Scientist: A tyrosine sits on one of the target's helices, with acidic residues just before it and another tyrosine just after. How does a minibinder meet that site?

The target is a nuclear transport factor 2 family protein from Bacteroidota: MKHFILAFSFFVSIAVAAQVRTTPDSIAVKSISGIVNKMLDILSGEKGKIRDWNALSNLFLSTATFTCLNHPNDSMPKAVETVSLTEFIQLLHDEYYENGYLEYETGSVINQYNGIATVFQSFYGKDSEDKEERGINTYQLVFFDSRWWIASVLWTTASNGVAIPKKYLKKYVFGRTDTKKP

The starting binder, our first reference, has 69 residues: DKDLAFTQARILLGGYGFMSPRRIYRILRRAYEATKDPAEIAELMRRYADPDEYDEELRALLKELEEAQ

Predicted starting complex, target first:
């Protein structure tokens, strides 16, 4: 019985792994732009992505609210819906998100003063049926414990035909986090 | 609970713009199973789905909801 002598060909495995990197929470929460874009990064994913719900929750005050202004059919009144952080996370388990969802910032206006901030963030969104949408996420934020926290999110879309103003399609920052200068 | 199920359905139906009839059907079906309120689910359908675009599934659901009322 003759054994196959395996000639060991040493391949130098050049595995340049395409490393998927996400910004760690400890870095993302150090800036207003970082924390609001970390939210979108966690929301985004192809079908089968396991989202880090603890990382998402850590972006927010435990009392954070999430409010949507809805645009139903043209002749119908607008509606306002508000959920808590826990309820928002439950919504994100819907097949709408789990089947694939992409959202990224297309511009922002940041206003800040002495440890508080507001953001108007324009976004591009695409769902698993390739339906595209644009809209505005708004945020209220507080800086304490050496980091930013999101206190509230309010959003709507351009689905009723109201175009996003150009100023929200660029990046503007008003005010400073600097304290006193002599 | 039922209030949360309605809120989530409304956000999905109206917060993201136009959806396919099949996606509308699946959202309304899940909400109906959670709430058991045929009148309110029918109202969501009227509010968020264009009657001119109802497919066979949405028409069958509407008939089911009307018969349950």
């Amino acid at each position: 019985m003759k054994h196959f002598i395996l000639a060991f060909s040493f391949f130098v495995s050049i595995a340049v792994a395409a490393q998927v990197r996400t910004t760690p929470d400890s870095i993302a929460v150090k800036s207003i732009s970082g924390i609001v874009n970390k939210m979108l990064d966690i929301l985004s994913g192809e079908k089968g992505k396991i989202r880090d719900w603890n990382a998402l929750s850590n972006l927010f005050l435990s009392t954070a609210t999430f409010t949507c202004l809805n645009h139903p059919n043209d002749s119908m009144p607008k509606a306002v819906e508000t959920v808590s952080l826990t309820e928002f996370i439950q919504l994100l388990h819907d097949e709408y998100y789990e089947n694939g969802y992409l959202e990224y910032e297309t511009g922002s206006v940041i206003n800040q003063y002495n440890g508080i901030a507001t953001v108007f963030q324009s976004f591009y969104g695409k769902d698993s049926e390739d339906k595209e949408e644009r809209g505005i996420n708004t945020y209220q934020l507080v800086f304490f414990d050496s980091r930013w926290w999101i206190a509230s999110v309010l959003w709507t879309t351009a689905s009723n035909g109201v175009a996003i103003p150009k100023k929200y399609l660029k990046k503007y920052v008003f005010g400073r986090t600097d304290t006193k200068k002599p | 609970d039922k209030d949360l199920a309605f809120t989530q359905a409304r956000i999905l139906l109206g917060g993201y713009g136009f959806m396919s009839p099949r996606r509308i059907y699946r959202i309304l079906r899940r909400a109906y199973e959670a709430t058991k309120d045929p009148a309110e689910i029918a109202e969501l359908m009227r509010r968020y789905a264009d009657p001119d675009e109802y497919d066979e599934e949405l028409r069958a659901l509407l008939k089911e909801l009307e018969e349950a009322q």

Colleague: That tyrosine is the target's Tyr96, and the binder's Leu12, Tyr16, Met19 and Arg23 gather around it. Binder arginines pair with nearby acids, while the end of helix 3 meets the target's loop at Pro72 and Asn73. All structures and outcomes here are computed, so experiments might disagree.

Scientist: Is Arg10Asn, in the binder's first helix, deleterious to binding?

Colleague: Yes, it is predicted to be. Asn10 keeps the backbone hydrogen bond to the target's Asn70 and still rests against Glu81, but a neutral amide cannot replace arginine's salt bridge to that acid. The lost charge pairing probably matters, though the binder's Gly14 also loses its backbone bond to His71.

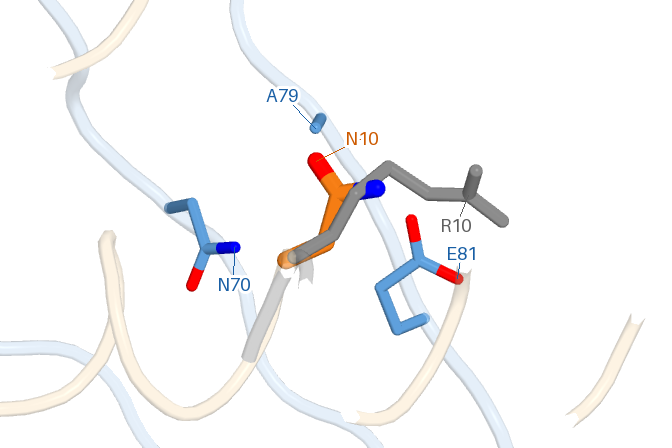
Arg10Asn near the target's Asn70 and Glu81, with the old side chain gray, the new one orange and target residues blue. The close-ups each come from a single predicted structure, whose polar contacts are dashed; the text counts only contacts that most of the models share.

Scientist: Good or bad for binding: Tyr48Val?

Colleague: Very bad, by prediction. Tyr48, in helix 3, lies against the target's Pro72, whereas valine only grazes Met76. The binder shifts, and contacts with the target's His71, Asp94 and Tyr97 go. Aromatic rings pack well on proline, so this one plausibly steadies the whole pose.

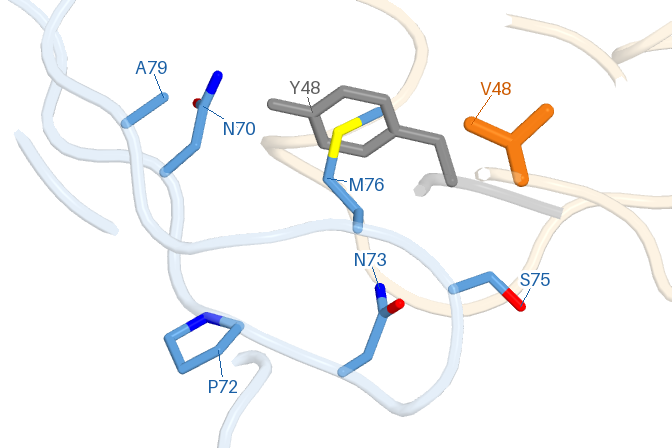
Tyr48Val beside the target's Asn70, Pro72 and Met76.

Scientist: Is Leu4Phe/Ile11Val/Arg47Lys a gain or a loss?

Colleague: A large predicted loss. In helix 1, Phe4 adds contact with the target's Gln90, and Val11 with Cys68. Lys47 stays against Pro72 and Met76 but lacks arginine's bond to the Pro77 backbone and the backbone-to-backbone bond with Asn73. The binder's Leu12 also leaves Tyr96. A looser hold on the loop may contribute, but the changes cannot be separated.

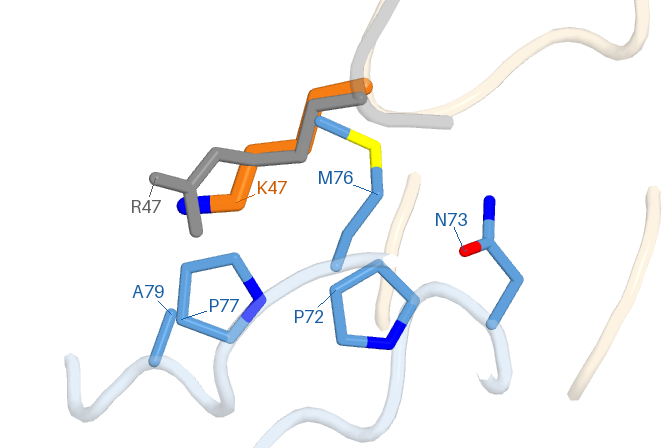
Arg47Lys against the target's Pro72, Asn73, Met76 and Pro77.

Scientist: Is Arg26Lys/Pro38Ala/Asp50Asn worth synthesizing for tighter binding?

Colleague: No, it is expected to bind worse. Lys26, in helix 2, preserves the salt bridge to the target's Glu95. Position 38 makes no lasting contact either way, and position 50 gives up only a faint touch on Asn73. The binder's Tyr16 trades Tyr97 for Tyr101 and Glu133, but these contacts offer no clear explanation.

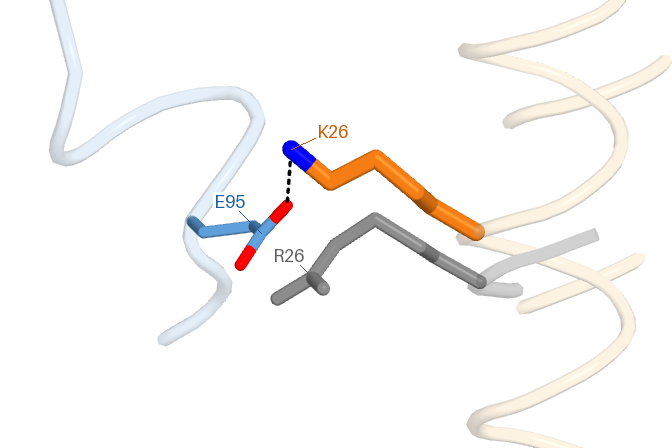
Arg26Lys facing the target's Glu95.

Scientist: Does Phe18Ala harm binding?

Colleague: No, it is predicted to be neutral. Phe18, in the loop after helix 1, leans on the target's Lys131, which alanine hardly reaches. The ring apparently contributes little. The hydrogen bond from the binder's Tyr16 to Tyr97 also disappears without evident cost. We keep the starting reference.

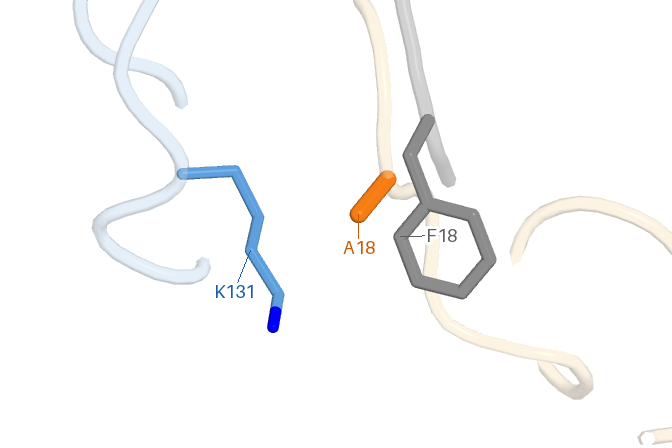
Phe18Ala next to the target's Lys131.

Scientist: Is Arg10Ala/Arg30Lys/Leu44Pro good or bad?

Colleague: Very bad in the prediction, which yields no reliable placement for the binder. Alanine cannot make Arg10's salt bridge to the target's Glu81. Lysine keeps the charge that Arg30 offers Asp94 and Glu95, with less reach. Leu44 has no lasting target contact, but proline could disrupt helix 3. Any of these might contribute.

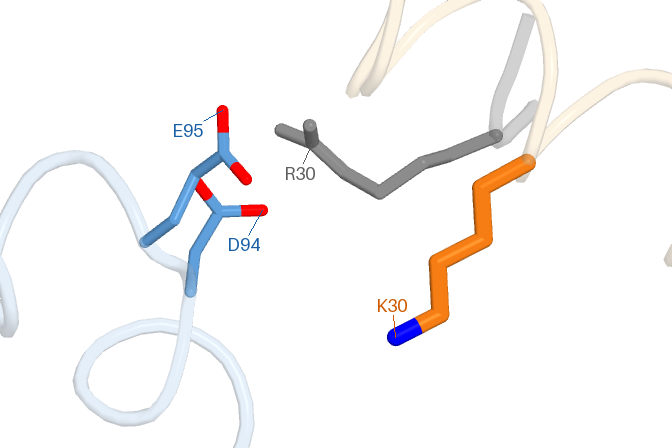
Arg30Lys, laid onto the reference pose, by the target's Asp94 and Glu95.

Scientist: Would you call Tyr16Ser/Gly17Leu/Arg26Tyr a gain or a loss?

Colleague: A heavy loss, as modelled. Tyr16 packs against the target's Tyr96 and Tyr97, and little serine leaves both. Leu17 settles against Ser159, which glycine only brushes. Tyr26 hydrogen-bonds to Glu95 in place of a salt bridge, and the binder's Arg30 loses that acid too. Poorer packing and weaker charge pairing are both plausible causes.

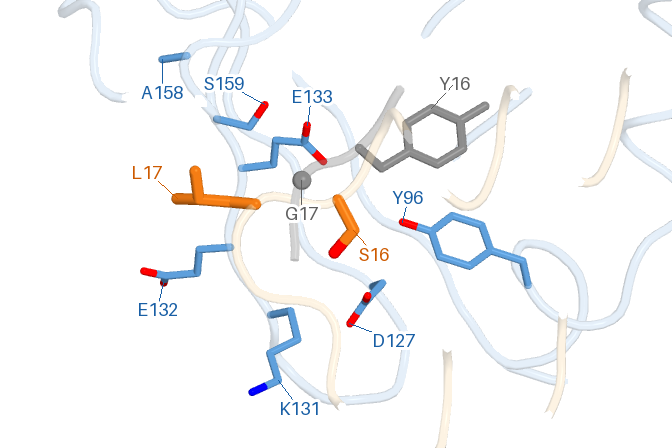
Tyr16Ser/Gly17Leu near the target's Tyr96, Glu133 and Ser159.

Scientist: Would Arg26Gly/Glu43Asp/Ala49Arg be worth making?

Colleague: No, predicted binding is far worse, and no convincing complex emerges. Glycine removes Arg26's salt bridge to the target's Glu95 and may loosen helix 2. Glu43 only skims Met76. Ala49 bonds through its backbone to Asn73, where a bulky arginine might fit poorly. These remain guesses without a dependable structure.

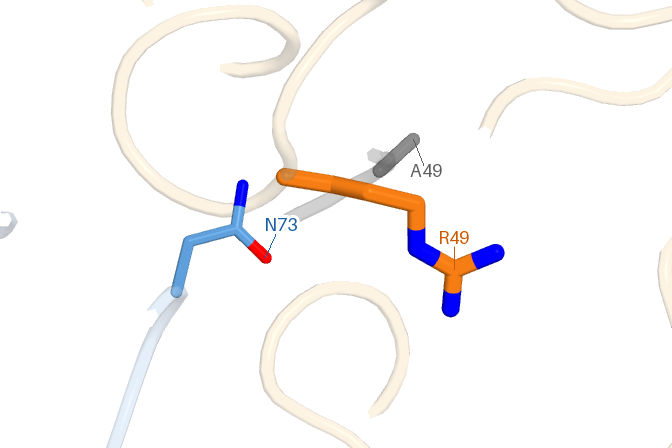
Ala49Arg, laid onto the reference pose, beside the target's Asn73.

Scientist: Is Ile11Val/Arg23Leu/Arg47Phe deleterious?

Colleague: Yes, according to the prediction. Val11 adds contacts with the target's Cys68 and Trp155. Leu23 still packs against Tyr96 and Glu129, but loses arginine's salt bridges to Asp127 and Glu129 and its hydrogen bond to Ser128. Phe47 likewise keeps its packing while losing the bonds to Asn73 and Pro77. Packing alone seems a poor substitute for these polar links, though no change is isolated.

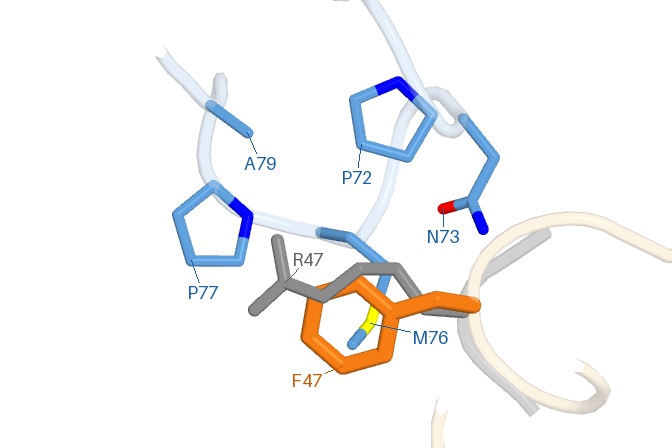
Arg47Phe against the target's Pro72, Asn73, Met76 and Pro77.

Scientist: Good or bad: Tyr16Leu?

Colleague: Bad, in the model. Leucine keeps contact with the target's Tyr96 but neither packs against Tyr97 nor hydrogen-bonds to it. Elsewhere, the binder's Asp1 comes close to the like-charged Glu87. Since that hydrogen bond vanishes harmlessly in the Phe18Ala design, I suspect leucine's shorter, branched shape is the greater problem.

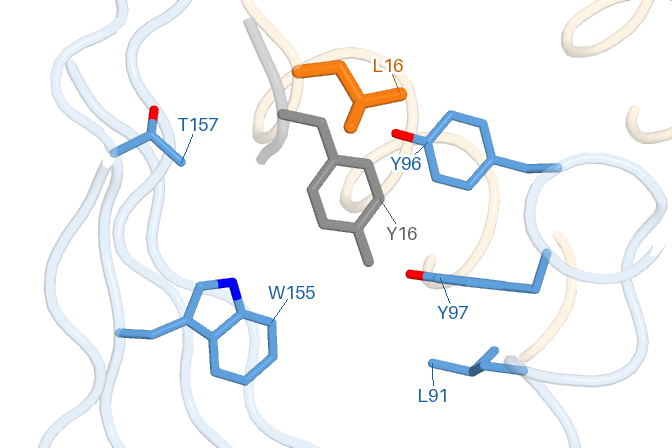
Tyr16Leu among the target's Tyr96, Tyr97 and Trp155.

Scientist: And Leu12Val, gain or loss?

Colleague: A large computed loss, leaving the binder's position uncertain. Leu12 extends from helix 1 to the target's Leu91, Asp94 and Tyr96. Valine is also hydrophobic, but it is shorter and branches next to the backbone, which suits helices less well. It probably cannot fill the same space.

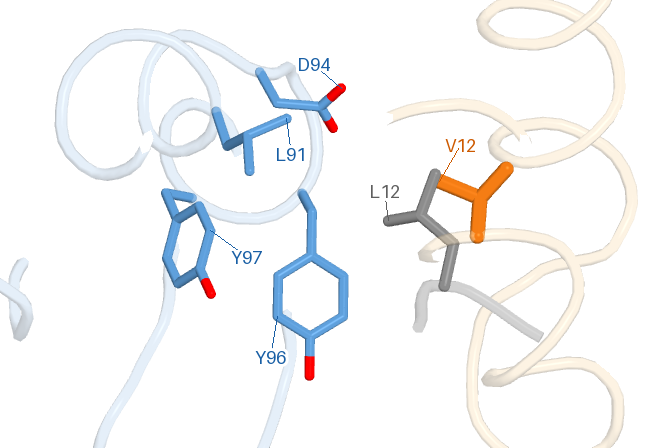
Leu12Val by the target's Leu91, Asp94 and Tyr96.

Scientist: Is Phe18Asn worth synthesizing?

Colleague: Yes, it is predicted to bind better. Asparagine keeps the contact with the target's Lys131 and adds a hydrogen bond to the backbone of Glu132. With alanine neutral here, the benefit likely comes from that bond rather than from removing the ring. This design becomes the reference.

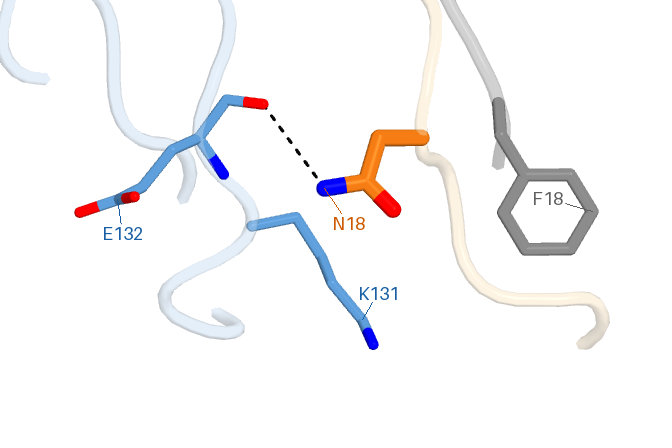
Phe18Asn beside the target's Lys131 and Glu132.

Scientist: On that reference, is Tyr16Met/Ile24Thr/Glu56Pro deleterious?

Colleague: No, it is predicted to be advantageous. Tyr16 now packs against the target's Tyr96 and Tyr101, and methionine keeps both. Its long, flexible chain may fit among these rings better than leucine does. Positions 24 and 56 make no lasting target contact before or after. Along helix 1, Leu4 and Gln8 gain contacts around the target's Leu91, while Ile11 and Leu12 lose theirs with it. The source of the benefit is unclear, and all three changes carry forward.

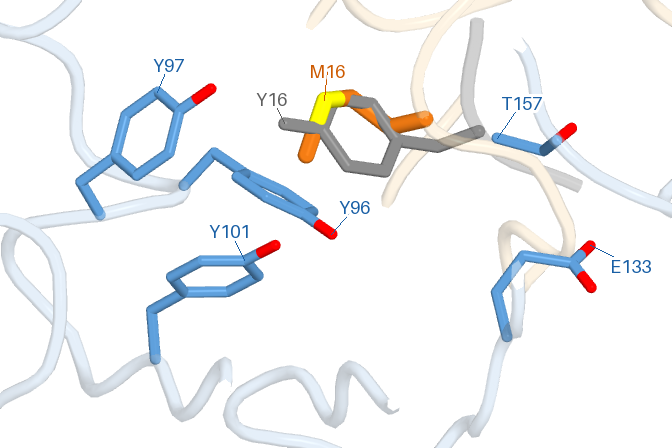
Tyr16Met among the target's Tyr96, Tyr97 and Tyr101.

Scientist: Good or bad for binding: Arg23Met/Arg26Phe/Ala49Asp?

Colleague: Very bad by prediction, with no trustworthy bound arrangement. The uncharged replacements cannot form the salt bridges from Arg23 to the target's Glu129 and from Arg26 to Glu95. Asp49 adds negative charge where alanine's backbone meets Asn73. Making the binder less positive plausibly hurts at such an acidic site.

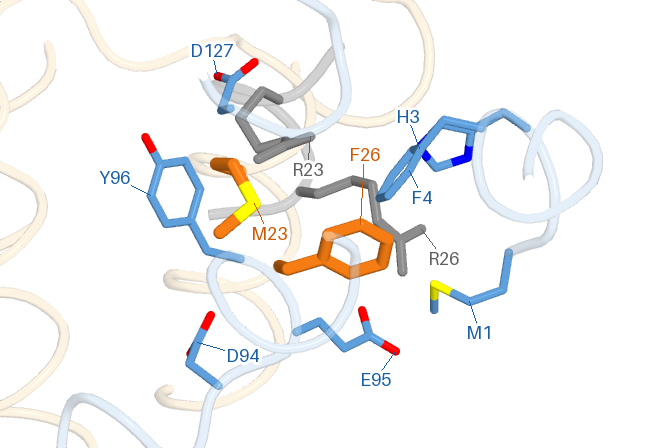
Arg23Met/Arg26Phe with the target's Glu95, Tyr96 and Asp127.

Scientist: Is Asp3Glu/Met19Leu/Glu33Asp a gain or a loss?

Colleague: A predicted gain. Leu19, in the loop, packs against the target's Tyr96 as methionine does, and the swapped acids make no lasting target contact. The binder's Ile11 and Leu12 regain Leu91, and Leu12 regains Asp94, while the recent additions at Leu4 and Gln8 go. Better seating of helix 1 may help, but no single change earns the credit. This is the new reference.

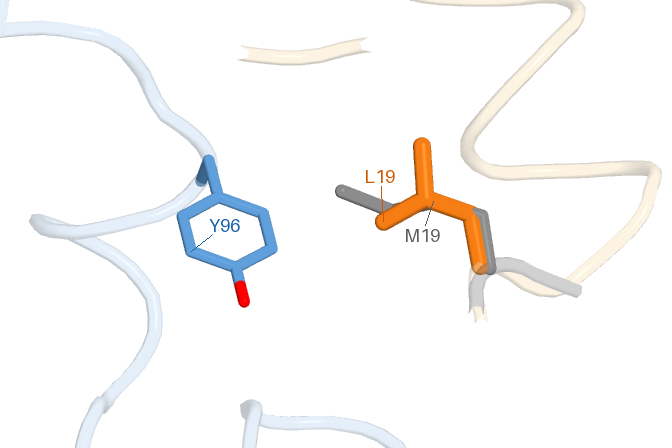
Met19Leu against the target's Tyr96.

Scientist: Is Ala5Glu/Arg23Glu/Arg47Glu worth making for tighter binding?

Colleague: No, it is expected to bind far worse, and its placement is unresolved. Ala5 has no lasting target contact. At position 23, glutamate would face the target's Glu129, turning a salt bridge into likely repulsion. At 47, it cannot donate arginine's hydrogen bond to the Pro77 backbone. The reference stands.

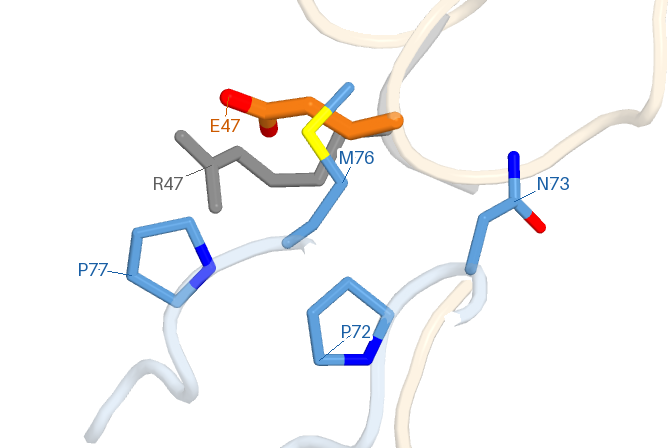
Arg47Glu, laid onto the reference pose, near the target's Pro72, Asn73 and Pro77.

Scientist: Which design is best overall?

Colleague: The one carrying Asp3Glu/Tyr16Met/Phe18Asn/Met19Leu/Ile24Thr/Glu33Asp/Glu56Pro. It is predicted to bind far better than the start, with a confidently modelled interface.

Its sequence is: DKELAFTQARILLGGMGNLSPRRTYRILRRAYDATKDPAEIAELMRRYADPDEYDPELRALLKELEEAQ

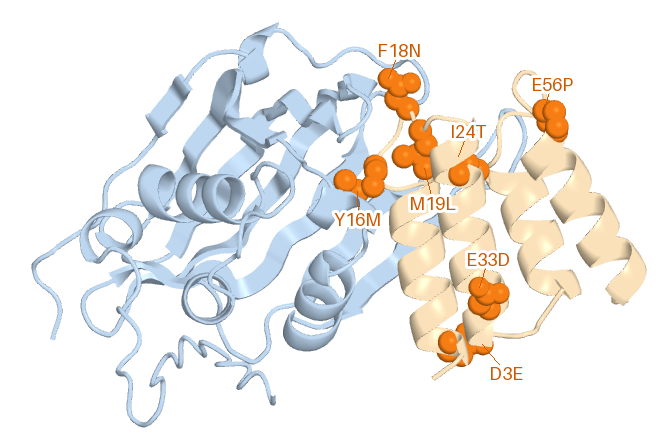
The final complex, with the target pale blue, the binder pale orange and side chains that differ from the start as orange spheres.

Scientist: So what does this target want from a binder?

Colleague: The predictions favor hydrophobic packing around the target's Leu91 and Tyr96, supplied by the binder's Ile11, Leu12, Met16 and Leu19. Shape seems to matter: leucine suits position 12, and methionine or tyrosine suits 16. The binder's Tyr48 provides a ring against the target's Pro72, and Asn18 a small polar group for the Glu132 backbone.

Around that packing, they favor arginines: binder position 10 for the target's Glu81, 22 and 23 for Glu129, 26 and 30 for Glu95 and Asp94, and 47 for the loop from Asn73 to Pro77. Only at position 10 does a lone change support this; the rest comes from combined changes or contacts.

They argue against valine at 12 or 48, leucine at 16, and removing or reversing the positive charges that face the target's acids.